Biochemist: The target is the REDY-like protein HapK from Pseudomonadota: MARQVLLLTYTPRSDVDLDAYHSWLREVDNPFFNGRPAVHRYVNYRVTGAVLGSERFTHFDLLEIEGSGGAGAVFGDPEIARFARDWVRLWGADPDPDSPDQSVNYHVLECEAVAWPVR

The starting design is an 89-residue minibinder: MSEAIRRMIEFLRGAISALKSRSSSAESKRFVRALERILAILEEQPNGDAAEVAEQKLEILAGEDFDEDYPFIARNILLYVRSQRRRAQ

This is the structural model for those sequences.
Amino acid sequence: MARQVLLLTYTPRSDVDLDAYHSWLREVDNPFFNGRPAVHRYVNYRVTGAVLGSERFTHFDLLEIEGSGGAGAVFGDPEIARFARDWVRLWGADPDPDSPDQSVNYHVLECEAVAWPVR
Amino acid sequence: MSEAIRRMIEFLRGAISALKSRSSSAESKRFVRALERILAILEEQPNGDAAEVAEQKLEILAGEDFDEDYPFIARNILLYVRSQRRRAQ
Repeated sequence: MARQVLLLTYTPRSDVDLDAYHSWLREVDNPFFNGRPAVHRYVNYRVTGAVLGSERFTHFDLLEIEGSGGAGAVFGDPEIARFARDWVRLWGADPDPDSPDQSVNYHVLECEAVAWPVR
Repeated sequence: MSEAIRRMIEFLRGAISALKSRSSSAESKRFVRALERILAILEEQPNGDAAEVAEQKLEILAGEDFDEDYPFIARNILLYVRSQRRRAQ
């Protein structure tokens, strides 16, 4: 079964203490997702600058899913659902007016590899 | 069937599987049954008309009186279905 990657892009609320957010990522968020059986690897990234183009978000995460079920298994997991609601409460922004069904400007993109490195 | 419909079906199957593995409460079972009915619509007629019906039912489900986790899950599935329907157009 092909491995899926979820690209998560976001900007926390402007009033967020970024040091507190990054500590929470290290101590809570990253261990939570990496501890789940379906997760192969989960890394949180902060954007530090644009080499080309413009910065559309300040952070992104790469969530590599191992095993069957794919993105649906992640988004159907009630523990993840509760965790996501906590993220919105603690760190999230007001809903994106272009996506009114979302409570935050947080995008989750389902991806598959187009090319893979030769060993 | 189209790639979009296949992805909707796979997403629903994954979500249902995760829900079943995490809880066996009466509320969870009621929510899972609702999702299974939606999945069955797509599996029986894997086309755009069925996807429209599935979207409508997901919208209703997301508004039903469930504990907060379930409407959140339904909304995520709804958004995924909407995205796949846009890609198919």

How does it sit?

Structural biologist: Every structure and outcome here is computed, and none is measured. The binder docks through helices 1 and 4. On helix 1, F11, A15, A18 and L19 cover the target's A71 to P78 stretch, while R7 pairs with target E110 and E112, and R22 with target D77. On helix 4, F72 and I73 meet the target helix around A81, and Y80 hydrogen-bonds to target E110. The binder's E68 and D69 pair with target R85, and its R82 with target D101.

Biochemist: What happens with F11A, A18F and R22E in the binder?

Structural biologist: That mutant scores far below the starting design. In helix 1, F11 covers target A71, G72 and F75, whereas alanine only grazes G72. F18 reaches more of the target than alanine does, but E22 gives up the salt bridge to target D77. Removing the ring at 11 is a plausible cost, though these mutations cannot be separated.

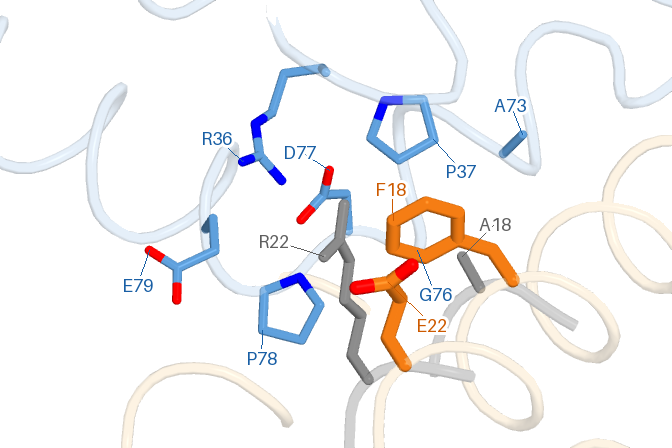
A18F and R22E near target P37, G76, D77 and P78, with old side chains gray, new ones orange and target residues blue. In every panel, a dashed line is a polar contact in that particular model; a bond that most other predictions lack is treated as absent in the text.

Biochemist: And F11I, E68W and R75K?

Structural biologist: Predicted binding is weaker. I11 keeps the phenylalanine's partners, and K75 loses only a faint contact. W68 still touches target R85 but cannot form a salt bridge, and the binder's D69 and R82 lose theirs too. The lost charge pairs may account for the decline.

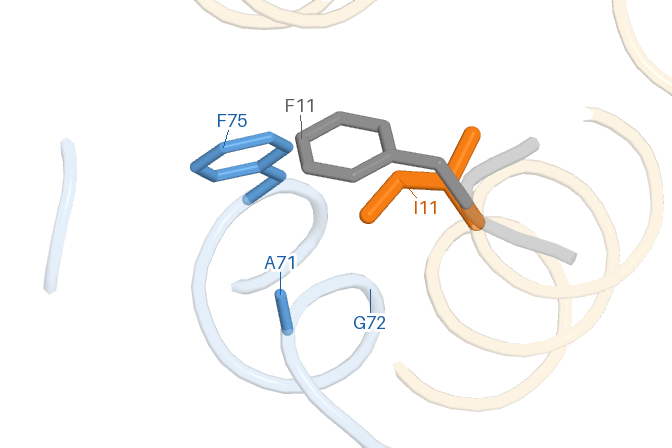
F11I beside target A71, G72 and F75.

Biochemist: How about A15P, L19I and Y80D?

Structural biologist: The modelled interface deteriorates sharply, and no reliable pose emerges. A15 makes a backbone hydrogen bond with target G72, and proline could distort helix 1 just there. D80 would replace the hydrogen bond to target E110 with a like charge. Both are inferences, as there are no new contacts to inspect.

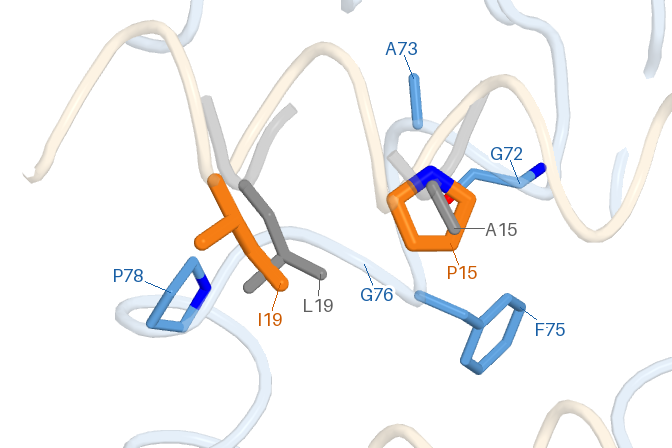
A15P and L19I overlaid on the earlier pose, near target G72, G76 and P78.

Biochemist: What do E68Y, R75H and Y80K give?

Structural biologist: A mutant far inferior by the score, with no trustworthy placement. Y68 cannot keep the salt bridge to target R85. Lysine at 80 might seem to suit target E110, but it lacks the ring that rests against that residue. The cause remains unresolved.

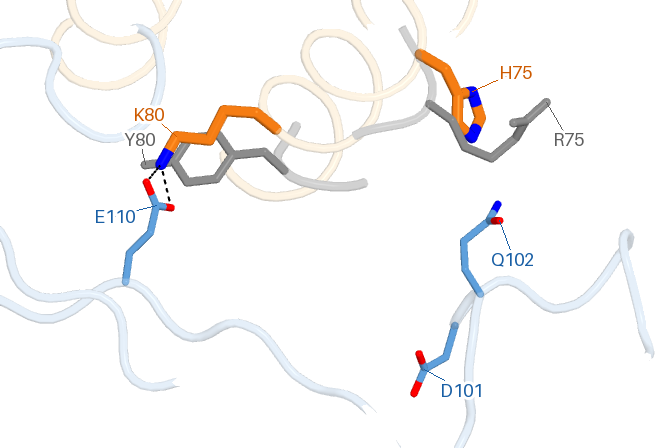
R75H and Y80K with target D101, Q102 and E110.

Biochemist: What about R22G, E68P and N76S?

Structural biologist: This mutant scores far above the starting design and becomes the incumbent. G22 drops the salt bridge to target D77, but also removes a positive charge from beside target R36. P68 still lies against target R85, without the charge pair, and S76 keeps the contact with target F75. Relieved repulsion might help, as might proline stiffening the early part of helix 4, but the contacts alone don't explain so large a gain.

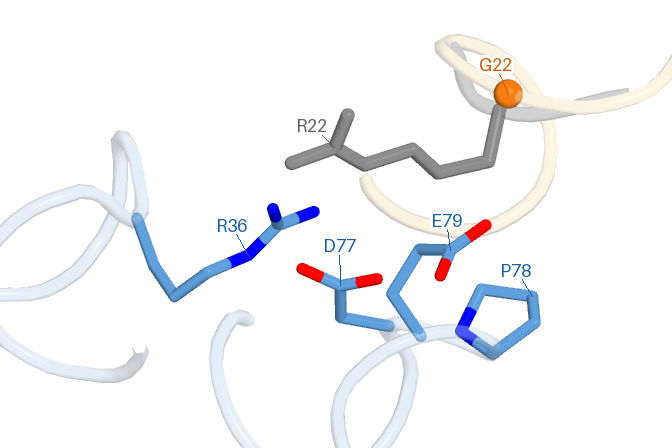
R22G near target R36, D77 and P78.

Biochemist: Building on that, R7E, L19F and S76L?

Structural biologist: Predicted binding is about the same, so the incumbent stays. E7 trades a salt bridge with target E112 for a like charge near target E110. F19 keeps the contact with target P78, and L76 reaches target P100 as well as F75. Extra packing may offset the poorer charge match.

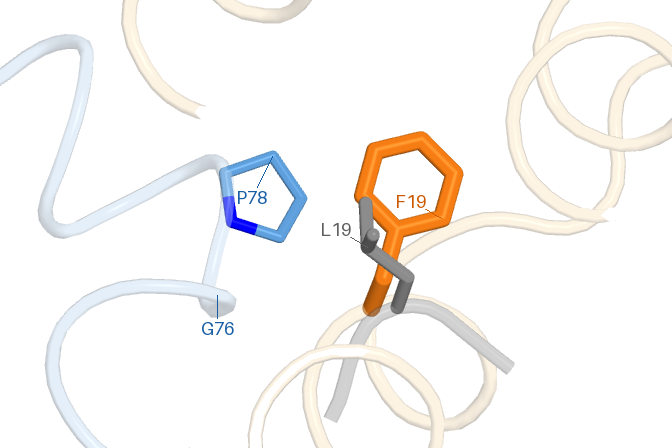
L19F beside target G76 and P78.

Biochemist: And A18K, P68L and D69Y?

Structural biologist: The mutant is far inferior by the score, and its docking is uncertain. In the incumbent, A18 fits against target A73 and G76, where lysine may be awkward. Y69 cannot form the aspartate's salt bridges to target R82 and R85, and L68 gives up proline's rigidity. Any of these could contribute.

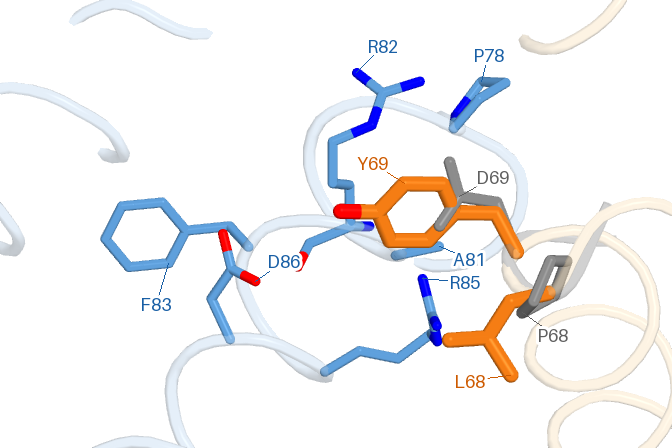
D69Y and P68L overlaid on the earlier pose, near target R82 and R85.

Biochemist: What comes of R7P, D69E and I73W?

Structural biologist: Predicted binding is much weaker, without a dependable pose. E69 keeps its charge, but P7 removes the partner of target E112 and could disrupt helix 1. I73 nestles against target G76, P78 and A81, a site where tryptophan may not fit.

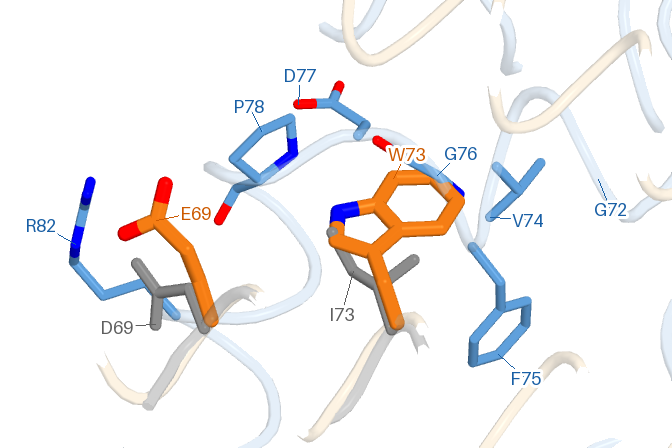
I73W and D69E overlaid on the earlier pose, near target G76, P78 and R82.

Biochemist: How do I5V, L19V and F72W fare?

Structural biologist: The modelled interface improves, and this becomes the incumbent. W72 keeps the phenylalanine's contacts with target A81, A84 and R85, and its larger ring also reaches target P100. Whereas L19 touches target P78, V19 settles against target G76 and makes a backbone hydrogen bond with it. Position 5 has no stable contact either way, so the gain probably comes from 19, 72 or both.

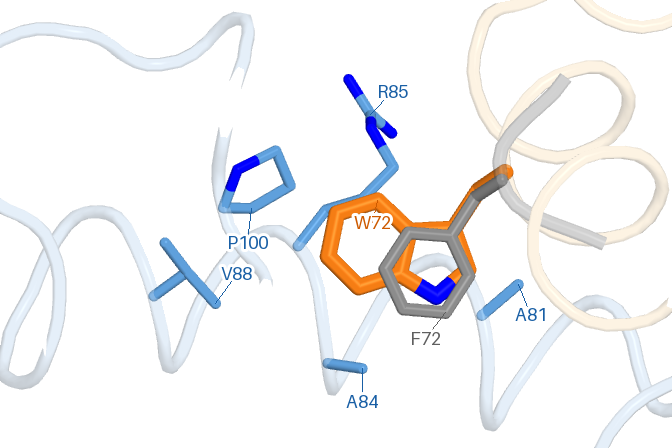
F72W among target A81, A84, R85 and P100.

Biochemist: What about F11L, Y80M and Q84V?

Structural biologist: It scores far below the incumbent. L11 retains only target A71, losing G72 and F75. M80 turns toward target A71 and F75 and abandons the hydrogen bond to E110, while V84 loses just a marginal contact. Flexible nonpolar side chains seem to be poor substitutes for these two rings, at least together.

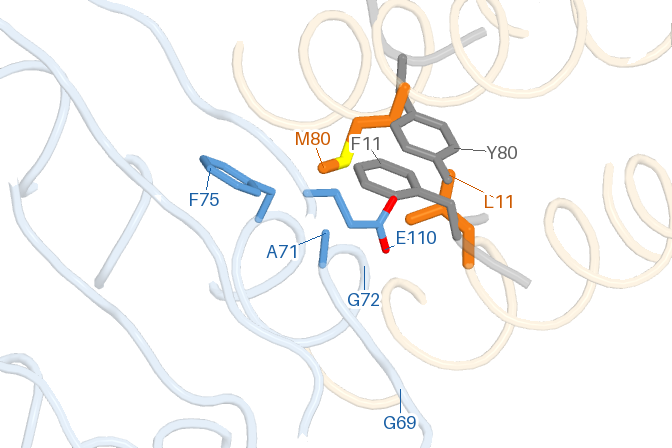
F11L and Y80M with target A71, G72, F75 and E110.

Biochemist: And D69S, R75S and L79R?

Structural biologist: The modelled interface is essentially level with the incumbent's, and the mutations are not kept. S69 exchanges a salt bridge with target R85 for a hydrogen bond to target R82. S75 and R79 give up the incumbent's contacts with target D101, and I73 gains one with target F75. Those salt bridges appear dispensable in this combination.

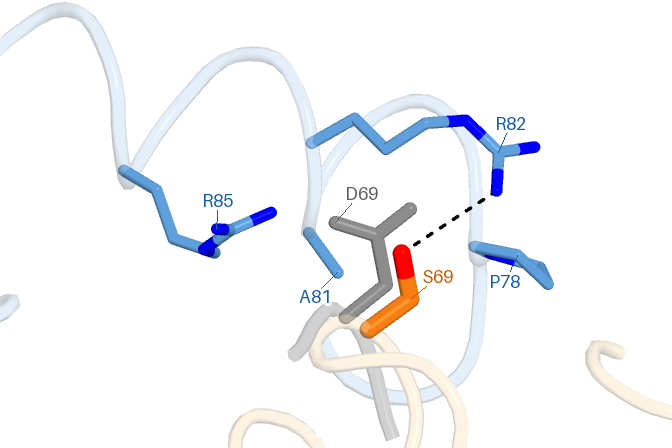
D69S near target R82 and R85.

Biochemist: What do G14V, R75F and S76F do?

Structural biologist: Predicted binding is much weaker. V14 presses on target G69, G72 and A73, which glycine only skims. F75 on the binder swaps the salt bridge with target D101 for contact with target P95, and F76 reaches target A84. But the binder shifts, losing A15's backbone hydrogen bond and R7's salt bridge. The added bulk probably pushes it out of register.

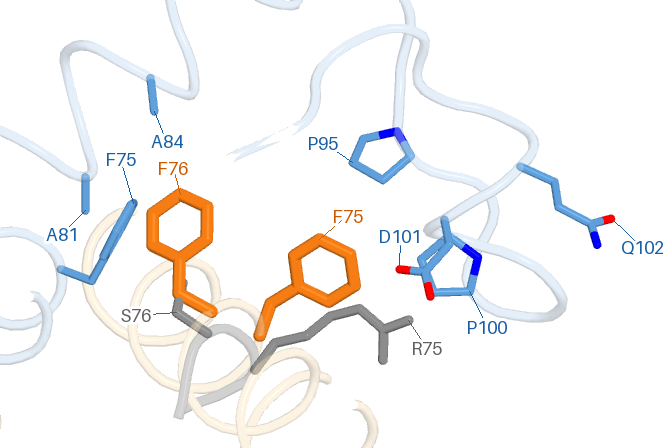
R75F and S76F near target F75, A84, P95 and D101.

Biochemist: How about W72E, I73F and L79Y?

Structural biologist: The modelled interface deteriorates badly, leaving no credible pose. Glutamate could in principle pair with target R85, but it cannot cover target A81, A84 and P100 as W72 does. Rings at 73 and 79 may also crowd the spaces beside target G76 and D101.

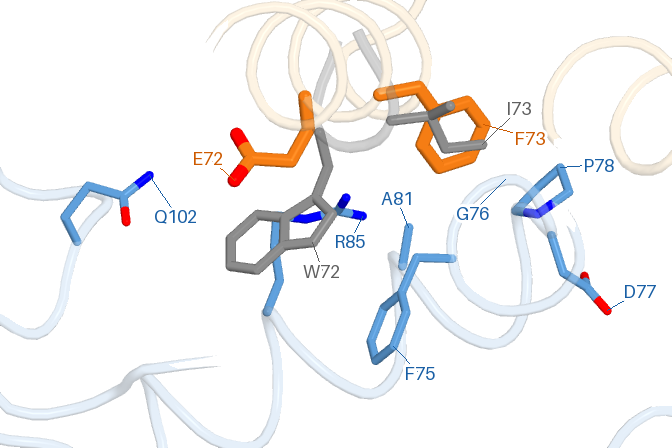
I73F and W72E near target G76, P78, A81 and R85.

Biochemist: And R7K, G22A and P68L?

Structural biologist: This mutant is inferior by the score. K7 pairs with target E110 instead of E112, A22 rests on target P78, and L68 still touches target R85. Meanwhile V19 loses its backbone hydrogen bond, and F11 and A15 each lose a packing contact, suggesting that helix 1 sits less snugly.

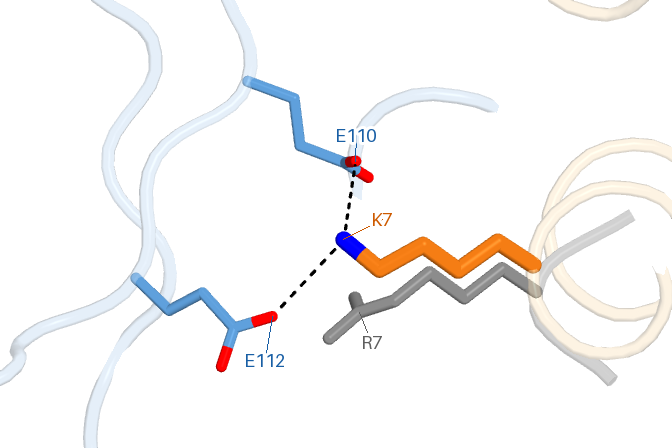
R7K beside target E110 and E112.

Biochemist: What happens with F11E, A15I and L79V?

Structural biologist: It scores far below the incumbent, and no pose can be trusted. E11 would put a charge on the nonpolar patch of target A71, G72 and F75. I15 adds branched bulk where the backbones meet at target G72, and V79 shortens the side chain lying on target D101. The helix 1 mutations look the likelier causes.

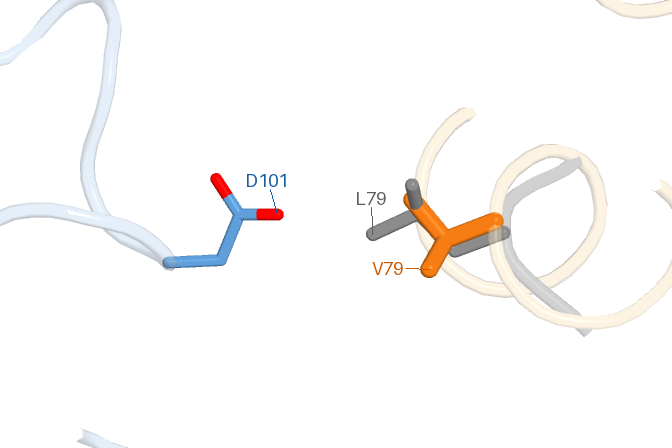
L79V overlaid on the earlier pose, beside target D101.

Biochemist: What about V19I, R75K and Y80I?

Structural biologist: Predicted binding falls to a much weaker level, with the placement unresolved. I19 is a little larger than the valine against target G76, and K75 keeps the charge that pairs with target D101. I80 is the least conservative mutation, removing both the ring and the hydroxyl that engage target E110, though its effect is not isolated.

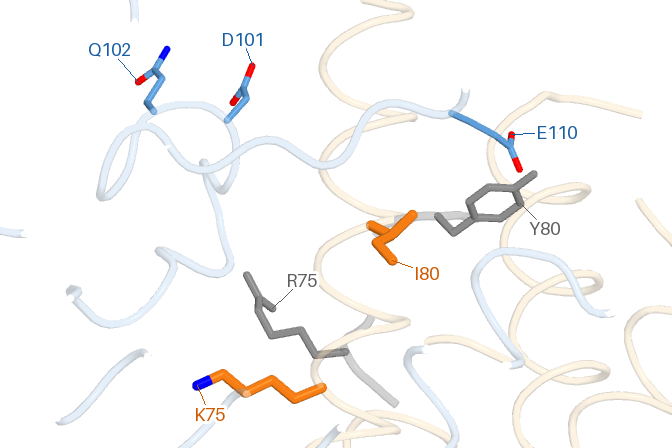
R75K and Y80I with target D101, Q102 and E110.

Biochemist: And A15M, G22S and D69F?

Structural biologist: By the score it is far inferior, and the binder docks differently. M15 leaves target G72 and only brushes target W24 and L90. Neither S22 nor F69 holds a stable contact, so the salt bridge from 69 to target R85 is gone. Methionine may be too long for the close approach that alanine allows.

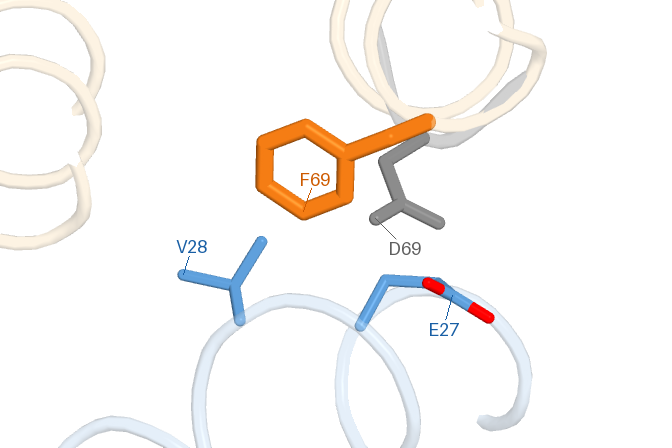
D69F near target E27 and V28, with the old binder overlaid on the new pose.

Biochemist: How do R7Y, P68W and W72Y turn out?

Structural biologist: The modelled interface deteriorates greatly, and no convincing pose is found. Y7 cannot form the salt bridge to target E112, W68 replaces a compact residue beside target R85, and Y72 offers less surface than tryptophan to target A81, A84 and P100. Which matters most is unclear.

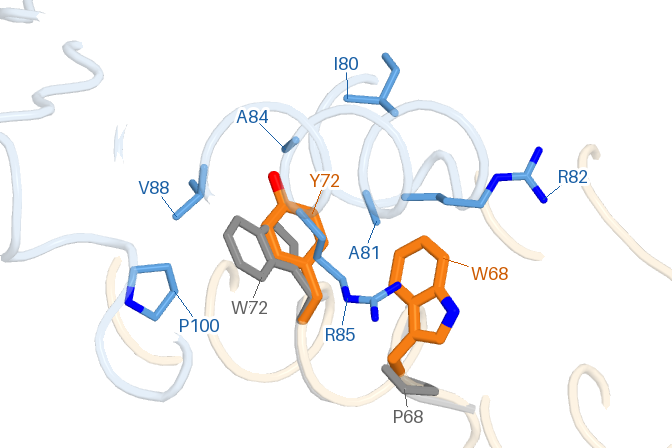
W72Y and P68W overlaid on the earlier pose, near target A81, A84, R85 and P100.

Biochemist: Which design is best overall?

Structural biologist: The incumbent carrying R22G, E68P and N76S, followed by I5V, L19V and F72W. It scores far above the start, with a confidently predicted interface: MSEAVRRMIEFLRGAISAVKSGSSSAESKRFVRALERILAILEEQPNGDAAEVAEQKLEILAGEDFDPDYPWIARSILLYVRSQRRRAQ

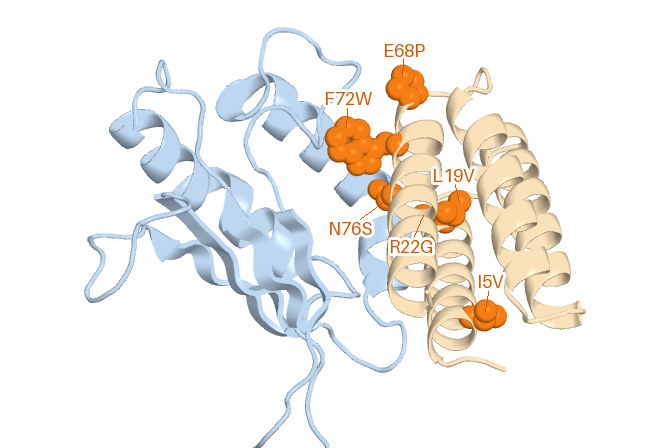
The final complex, with the target pale blue, the binder pale orange and side chains that differ from the start as orange spheres.

Biochemist: So what does this target want from a binder?

Structural biologist: The predictions favor a close fit against the target's small residues G72, A73 and G76. On binder helix 1, that means an aromatic F11 beside compact G14, A15, A18 and V19, with glycine at 22. On helix 4, they favor P68, a large ring at 72 spanning target A81 to P100, isoleucine at 73, a modest side chain such as serine at 76, and Y80 for its ring and hydrogen bond to target E110. The salt bridges from binder positions 7, 69 and 75 seem more negotiable.

They disfavor proline within helix 1, bulk at 14, 15 or 73, charge at 11 or 72, and replacing F11 or Y80. Since the mutations always come in groups, each of these preferences is an inference.